Engineer: An arginine on one of the target's helices forms a salt bridge with our antibody Fv, in a site crowded with arginines. The target is a DUF6950 domain-containing protein from Zavarzinia.

Target sequence: MMLRDYLESCCRRRWEWGSHDCTLFAADWVLAVTGTDPAAGWRGRYGSADECRARLLNAGGLEAVVARAMTAARFSETDAPVTGDVGLVRAPTALDGMGVVSAIRQGDLWVVRGIRRLLAAPFPTARAWRVAA

Starting Fv: VH: QVQLQESGPGLVQPSQSLSITCTVSGFSLTSHDVHWVRQSPGKGLEWLGVIYIGDHELYNAAFISRLSISKDNSKSQVFFKMNSLQTNDTAIYFCVRESDSNKTFAYWGQGTLVTVSA VL: DVLMTQTPLSLPVSLGDQASISCRSSQTLLYSDGNSYLEWYLQKPGQSPKLLIYKASNRASGVPDRFSGSGSGTDFTLKISRVEAADLGVYYCFQTFFILRTFGGGTKLEIK

Co-folded model of the target and the binder:
């Protein structure tokens, strides 16, 4: 699936906590292109911002959760992300205003999912994983 | 027949806001996205942004701070608003729809000239 | 963000000449399906732009076969084998591989 087409398909879906949100946006891409769901333990397990925040706090925070999930799914970390890779970047978040959020790489930009729009910008990379085969 | 038609103010003074209405026919705004493109003497064609059939927008990074696109599906109208105009915003503004077959920019409005002059 | 660079900016020709216009992308437009997502548009004076070529080399419906597109990845060429008066105007390359679309700066095809 071409990343542009995936990203545009996301613009036709409503934000729903636990179904289609800032974190599951990137996990759905990984599932679509690899057949592996790094968010299997999270999908459908929360229904609000408060539930998401509480569940993340209990699990050690978003970075820890994502890193464990990507390791368990056998994705390698990279310092040189390319189109189709996923990562954690510093950007506006629906939970806390600013912080670390999941993102998908396209070219030299990161794409993050907001409640009402996508944002594509050179957000500072915290961590990135190679998703391309 | 797919048609798009822009209606704008013609002349705008610097620092003012621009509002353009794109009226569409021959298709529904619930089934197709609408893009905005301008043509200026200094930069030629520039892609400005898109409003998707859902409730999402995407903007060219250079315009995101002053551009807003919205629509009314029941009126078949798309609204383009850009704040803080300067003289280099003088351009012909187009609304555009993609073809279904290869997602190319197949359907263009005739364009509306906007002149930004003191 | 993707920079699209066209050369030349102006291309003076005589009618009947071959014309060649170059477009370079700062990032690859090649997808794993073998296609490069690069389009060519012609804008004649007083008209809206019209599609000539899509996916680097495919002519749009109704476009004469004297127009041909070639190239892959980052380097693309539009050729016009015998320029006619109807071909005069400004040519733009356009990438659609990235969600933030980018036009090239344009090439004006004009009479010597």
């Amino acid at each position: 699936m071409m990343l542009r087409d995936y990203l545009e398909s996301c613009c036709r879906r409503r934000w729903e906590w636990g179904s289609h949100d800032c974190t599951l946006f990137a996990a759905d891409w990984v599932l679509a292109v690899t057949g592996t769901d790094p968010a299997a333990g999270w999908r459908g397990r929360y229904g609000s911002a408060d539930e998401c925040r509480a569940r993340l706090l209990n699990a050690g925070g978003l970075e820890a959760v994502v890193a464990r999930a990507m390791t368990a799914a056998r994705f390698s970390e990279t310092d040189a992300p390319v189109t189709g890779d996923v990562g954690l970047v510093r950007a506006p978040t629906a939970l806390d205003g600013m912080g670390v959020v999941s993102a998908i790489r396209q070219g030299d930009l990161w794409v993050v999912r907001g409640i009402r729009r996508l944002l594509a910008a050179p957000f500072p990379t915290a961590r990135a994983w190679r998703v391309a085969a | 027949q797919v048609q798009l038609q822009e209606s704008g103010p013609g002349l705008v003074q610097p620092s003012q806001s621009l509002s353009i209405t794109c009226t569409v026919s021959g298709f529904s705004l619930t089934s197709h996205d609408v893009h905005w493109v301008r043509q200026s003497p200094g930069k030629g064609l520039e892609w400005l942004g898109v409003i998707y059939i859902g409730d999402h927008e995407l903007y060219n990074a250079a315009f995101i701070s002053r551009l807003s696109i919205s629509k009314d599906n029941s009126k078949s109208q798309v609204f383009f608003k850009m704040n803080s105009l300067q003289t280099n915003d003088t351009a012909i503004y187009f609304c555009v729809r993609e073809s279904d077959s290869n997602k190319t920019f197949a359907y263009w409005g005739q364009g509306t000239l906007v002149t930004v002059s003191a | 963000d993707v920079l699209m660079t066209q050369t030349p900016l102006s291309l003076p020709v005589s009618l009947g000449d071959q014309a060649s216009i170059s477009c370079r992308s700062s990032q690859t437009l090649l997808y794993s399906d073998g296609n490069s997502y690069l389009e060519w548009y012609l804008q004649k004076p007083g008209q809206s732009p019209k599609l000539l070529i899509y996916k680097a080399s495919n002519r749009a419906s109704g476009v004469p076969d004297r127009f041909s597109g070639s190239g892959s990845g980052t380097d693309f060429t539009l050729k016009i084998s015998r320029v006619e008066a109807a071909d005069l105007g400004v040519y733009y390359c356009f990438q659609t591989f990235f969600i933030l679309r980018t036009f090239g700066g344009g090439t004006k095809l004009e009479i010597k």

How do they meet?

Analyst: Every structure and effect here is a model's prediction, unconfirmed by experiment. Numbering is sequential along each chain, and residues without VH or VL are the target's. That arginine, Arg12, pairs with VH Asp33. CDR-H2 covers Glu8 and Cys11, while CDR-L3 spans helix residues Arg4 and Leu7 and strand residues Gln106 and Val111.

Engineer: What about VH Gly54 to Asp with VL Ile99 to Leu?

Analyst: The mutant is predicted to impair binding. In CDR-H2, VH Asp54 rests against Arg12 without a salt bridge. In CDR-L3, VL Leu99 keeps Leu7 and Val111 but loses Arg4. The starting design remains the baseline.

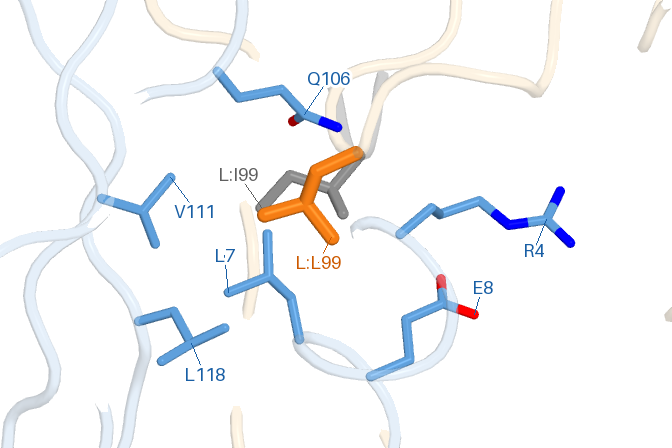
VL Ile99 to Leu near Arg4, Leu7 and Val111, with the old side chain gray, the new orange and target residues blue. These views use one predicted model apiece and draw its polar contacts as dashes; some don't hold up in repeat predictions, and the text doesn't count them.

Engineer: And VH Tyr52 to Met, VH Asp55 to Leu and VL Thr96 to Val?

Analyst: It underperforms in silico. Two hydroxyls disappear, along with their hydrogen bonds, from VH Tyr52 to Glu8 and VL Thr96 to Arg4, which may explain it. VH Leu55 finds no lasting partner.

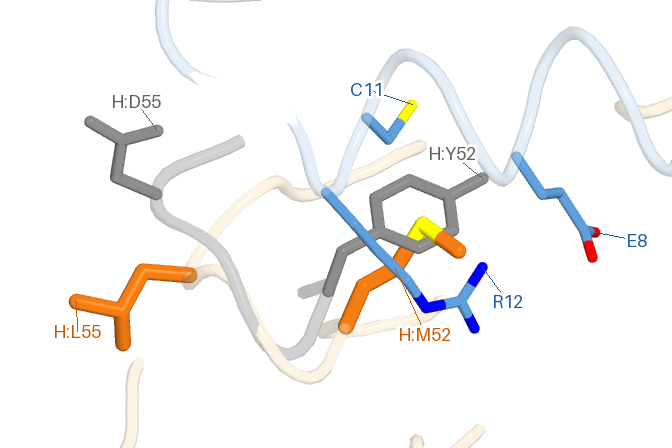
VH Tyr52 to Met and VH Asp55 to Leu, with Glu8, Cys11 and Arg12.

Engineer: Suppose we take VH Asp33 to Trp, VH Tyr52 to Leu and VH Glu57 to Trp?

Analyst: That is computed to be strongly unfavorable. VH Trp33, in CDR-H1, trades the Arg12 salt bridge for packing, VH Leu52 loses Glu8, and VH Trp57 lies against Arg117. Removing two acids probably suits this basic surface poorly.

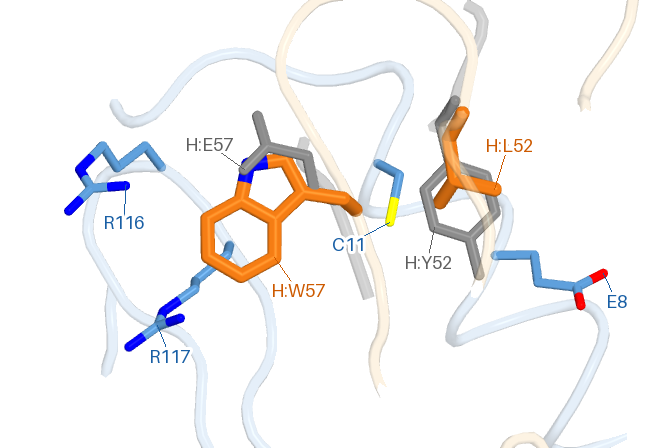
VH Glu57 to Trp and VH Tyr52 to Leu, with Glu8, Cys11, Arg116 and Arg117.

Engineer: How do VH Asp55 to His, VL Tyr31 to Leu and VL Leu100 to Met fare?

Analyst: Together they are predicted to impair binding. In CDR-L1, VL Leu31 still touches Met2 but cannot hydrogen-bond to the Met1 and Met2 backbone as tyrosine does. VL Met100 loosens the packing on Ala120, and VH His55 holds nothing steadily.

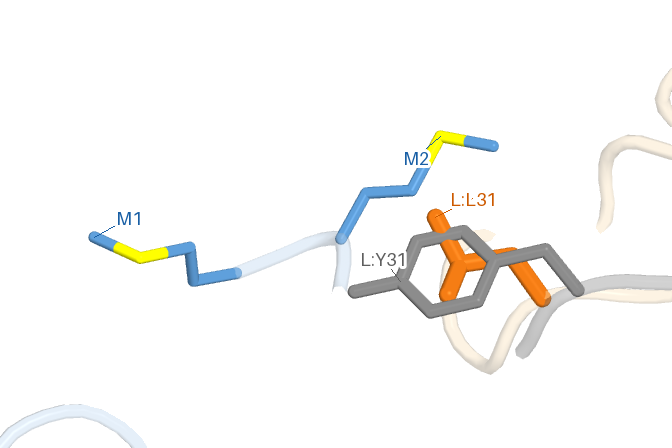
VL Tyr31 to Leu beside Met1 and Met2.

Engineer: What if VH Leu58 to Pro accompanies VL Ile99 to Leu?

Analyst: Predicted binding is essentially unchanged, and the baseline stays. VH Pro58 gives up only a marginal contact with Leu118, while VL Leu99 settles against Leu7 and Glu8. Leucine seems tolerable there, which hints that VH Asp54 is the first mutant's liability.

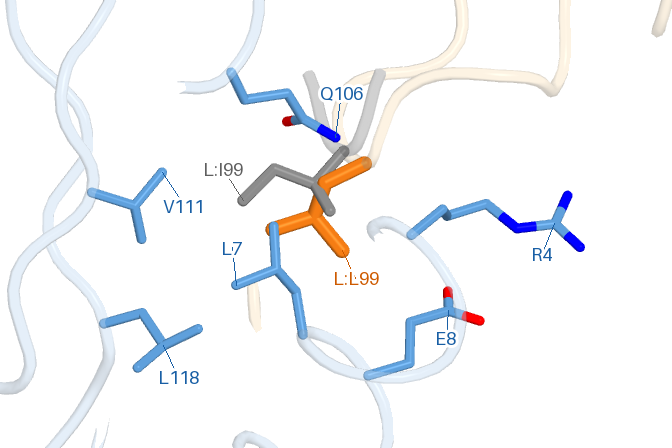
VL Ile99 to Leu, with Leu7, Glu8 and Val111.

Engineer: And VH Ile53 to Phe, VL Ile99 to Phe and VL Leu100 to Met?

Analyst: The combination is computed to be unfavorable. VH Phe53 maintains the Arg12 contact. VL Phe99 reaches Ala120 but leaves Arg4, and VL Met100 slips off Ala120. The larger rings may fit less well, though no substitution is isolated.

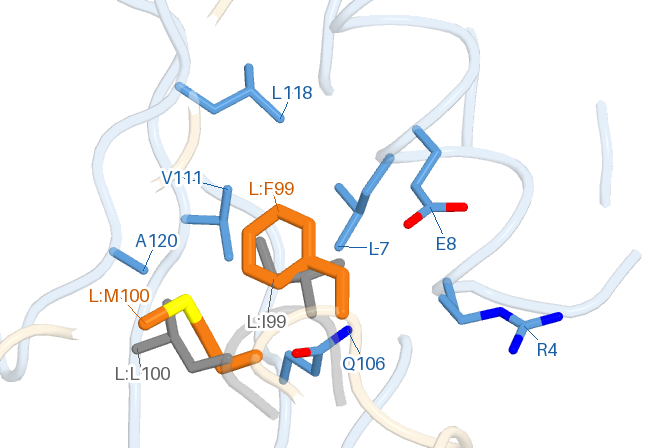
VL Ile99 to Phe and VL Leu100 to Met, with Leu7, Val111 and Ala120.

Engineer: What comes of VL Tyr31 to Asp with VL Ile99 to Ser?

Analyst: This pair underperforms in silico. VL Asp31 loses the backbone hydrogen bonds to Met1 and Met2. VL Ser99 adds one to Gln106 but abandons Leu7 and Val111, probably a poor exchange on a nonpolar patch.

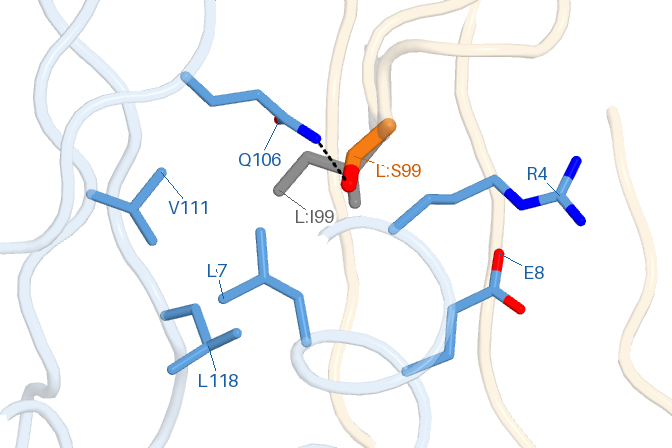
VL Ile99 to Ser among Leu7, Gln106 and Val111.

Engineer: How about VH His56 to Ser with VL Phe97 to Tyr?

Analyst: These are predicted to improve binding, and both enter the baseline. VH Ser56 keeps Cys11 but sheds histidine's contacts with Arg113, Arg116 and Arg117. VL Tyr97 stays on Met2 without the backbone hydrogen bond to Gln106. Those losses don't explain the gain, though a small residue may let CDR-H2 settle better.

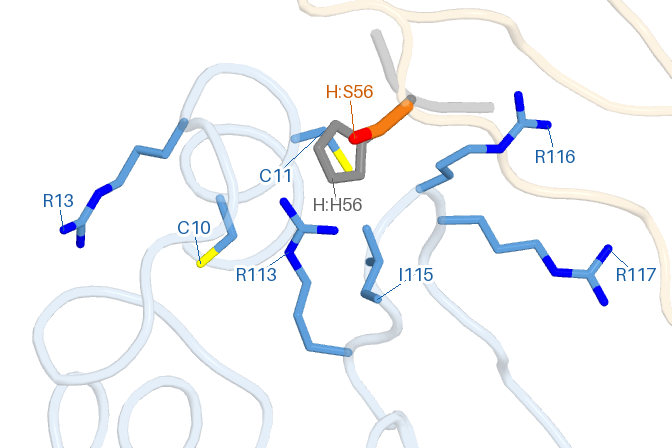
VH His56 to Ser, with Cys11, Arg113, Arg116 and Arg117.

Engineer: From there, VH Gly54 to Trp with VL Ile99 to Ser?

Analyst: The mutant underperforms badly in silico. VH Trp54 gains contact with Cys11 and Arg12, but VH Glu57 loses the baseline's backbone hydrogen bonds to Arg116 and Leu118, and its salt bridge moves from Arg116 to Arg117. VL Ser99 again forfeits Leu7, so either substitution could be responsible.

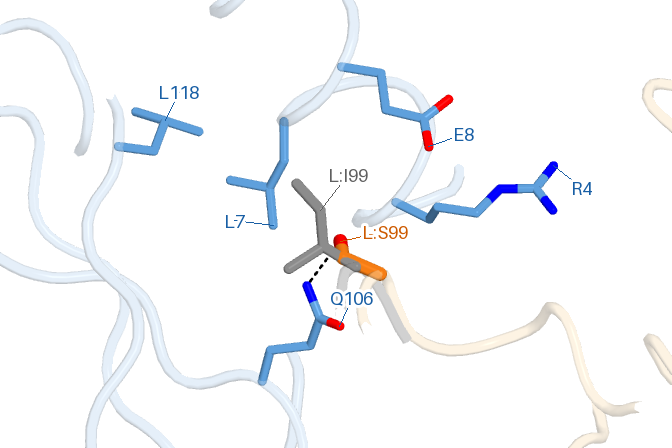
VL Ile99 to Ser near Leu7, Glu8 and Gln106.

Engineer: And VH Gly54 to His, VL Tyr31 to Asp and VL Leu100 to Thr?

Analyst: That is computed to be favorable, so all three join the baseline. Where glycine offers little, VH His54 lies against loop residues Arg13 and Arg14, hydrogen-bonding to the latter. VL Asp31 and VL Thr100 only graze the target, while VH Glu57 gains a salt bridge to Arg117. The histidine is a plausible contributor, but credit cannot be separated.

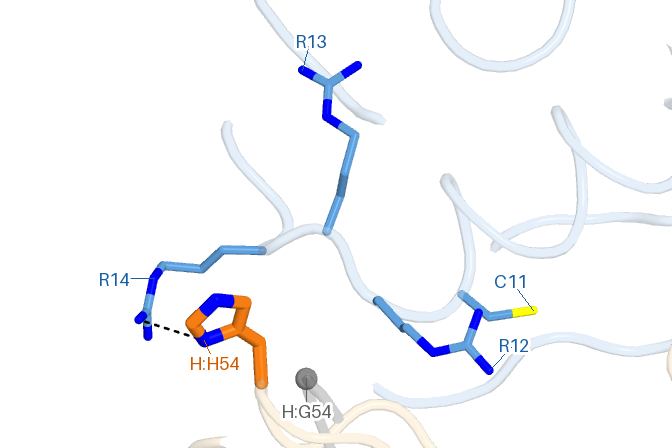
VH Gly54 to His beside Arg12, Arg13 and Arg14.

Engineer: What about VH Ser56 to Gln, VL Gln27 to Lys and VL Tyr97 to Glu?

Analyst: They are predicted to impair binding severely. VH Gln56 adds backbone hydrogen bonds to Ile115 and Arg117, while VL Lys27 and VL Glu97 form salt bridges with Asp108 and Arg4. However, VL Phe98 loses Leu109, and VL Ile99 loses Cys11 and Val111. The new polar contacts apparently cannot replace that packing.

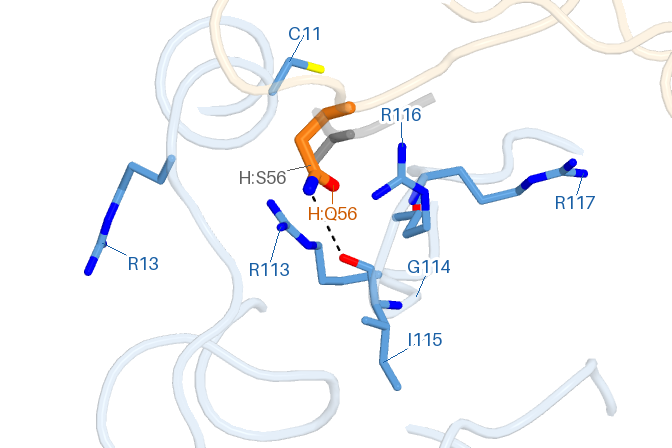
VH Ser56 to Gln, with Cys11, Arg113, Ile115 and Arg117.

Engineer: Suppose VH Tyr52 to Arg comes with VL Asp31 to Tyr?

Analyst: The result is computed to be highly unfavorable. VL Tyr31 recovers its hydrogen bonds to Met1 and Met2, but the Fv shifts. VH Arg52 lacks tyrosine's contact with Arg12, and VH His54 leaves Arg13 and Arg14.

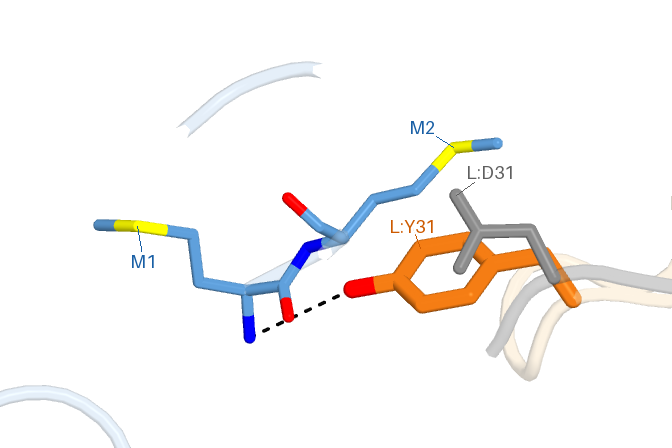
VL Asp31 to Tyr near Met1 and Met2, with the old binder laid onto the new pose.

Engineer: And VH Asp33 to Asn, VH Ser56 to Tyr and VH Tyr59 to Gly?

Analyst: In silico, it underperforms by a wide margin. Neutral VH Asn33 loses the Arg12 salt bridge, and VH Gly59 has no ring to lay against Arg117. VH Tyr56 touches more of the target, yet lacks serine's hydrogen bond to Arg113.

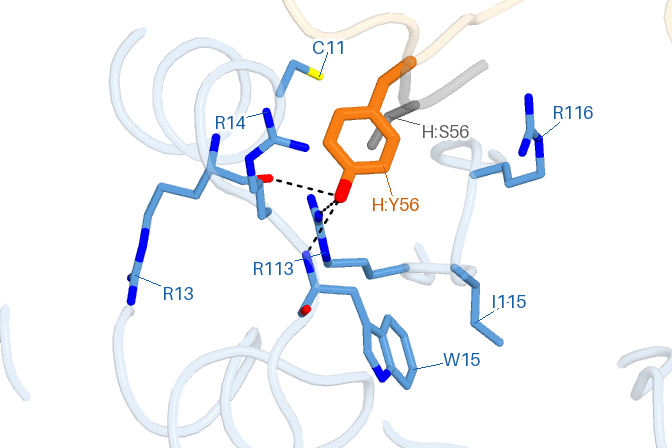
VH Ser56 to Tyr, with Cys11, Arg113, Ile115 and Arg116.

Engineer: How do VH His54 to Val, VH Asp55 to Arg and VL Tyr37 to Met compare?

Analyst: They are predicted to impair binding greatly. VH Val54 cannot keep the hydrogen bond to Arg14, and VH Arg55 brings positive charge near Arg116, a likely mismatch despite little contact. VL Met37 preserves the packing on Arg4.

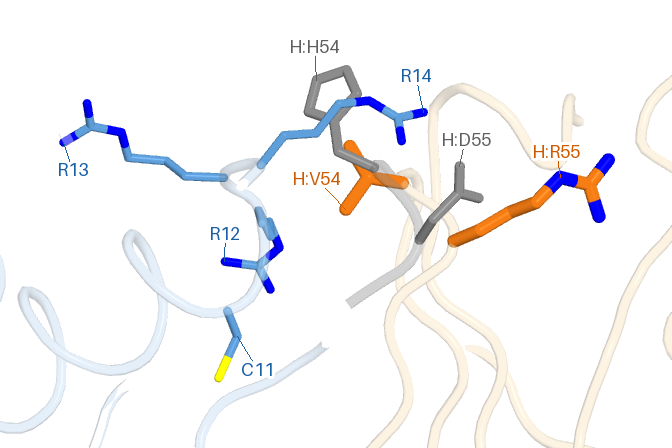
VH His54 to Val and VH Asp55 to Arg, with Arg12, Arg13 and Arg14.

Engineer: What of VH Tyr52 to Arg with VL Tyr37 to Phe?

Analyst: This is computed to be very unfavorable. VL Phe37 still meets Arg4, but VH Arg52 places like charge beside Arg12, and neighboring CDR-H2 hydrogen bonds to Arg113 and Arg116 disappear. Repulsion is a reasonable inference.

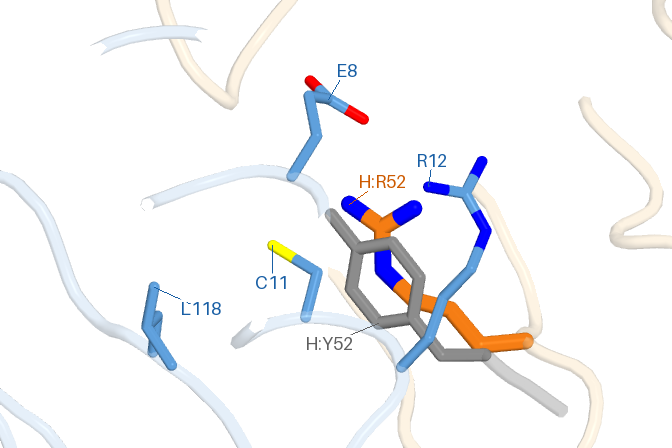
VH Tyr52 to Arg, with Glu8, Cys11 and Arg12.

Engineer: Which design comes out best overall?

Analyst: The one carrying VH His54, VH Ser56, VL Asp31, VL Tyr97 and VL Thr100. It far outperforms the start in silico, with a confidently predicted interface.

Final Fv: VH: QVQLQESGPGLVQPSQSLSITCTVSGFSLTSHDVHWVRQSPGKGLEWLGVIYIHDSELYNAAFISRLSISKDNSKSQVFFKMNSLQTNDTAIYFCVRESDSNKTFAYWGQGTLVTVSA VL: DVLMTQTPLSLPVSLGDQASISCRSSQTLLDSDGNSYLEWYLQKPGQSPKLLIYKASNRASGVPDRFSGSGSGTDFTLKISRVEAADLGVYYCFQTYFITRTFGGGTKLEIK

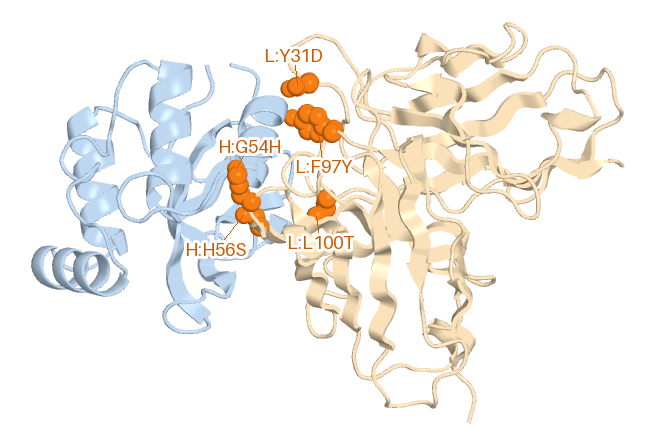
The final complex, with the target pale blue, the binder pale orange and side chains differing from the start as orange spheres.

Engineer: So what does this target want?

Analyst: The predictions favor acids and rings facing its arginines: VH Asp33 and VH Tyr52 at Arg12, VH His54 at Arg13 and Arg14, and VH Glu57 at Arg116 and Arg117. They favor a small polar VH Ser56 by Arg113, aromatic VL Tyr97 and VL Phe98 around Gln106, and a branched hydrophobic VL Ile99 against Leu7 and Val111.

They argue against added positive charge in CDR-H2, bulk at VH position 56, serine at VL position 99, and polar contacts gained at the expense of CDR-L3 packing. Since the substitutions come in groups, each preference remains an inference.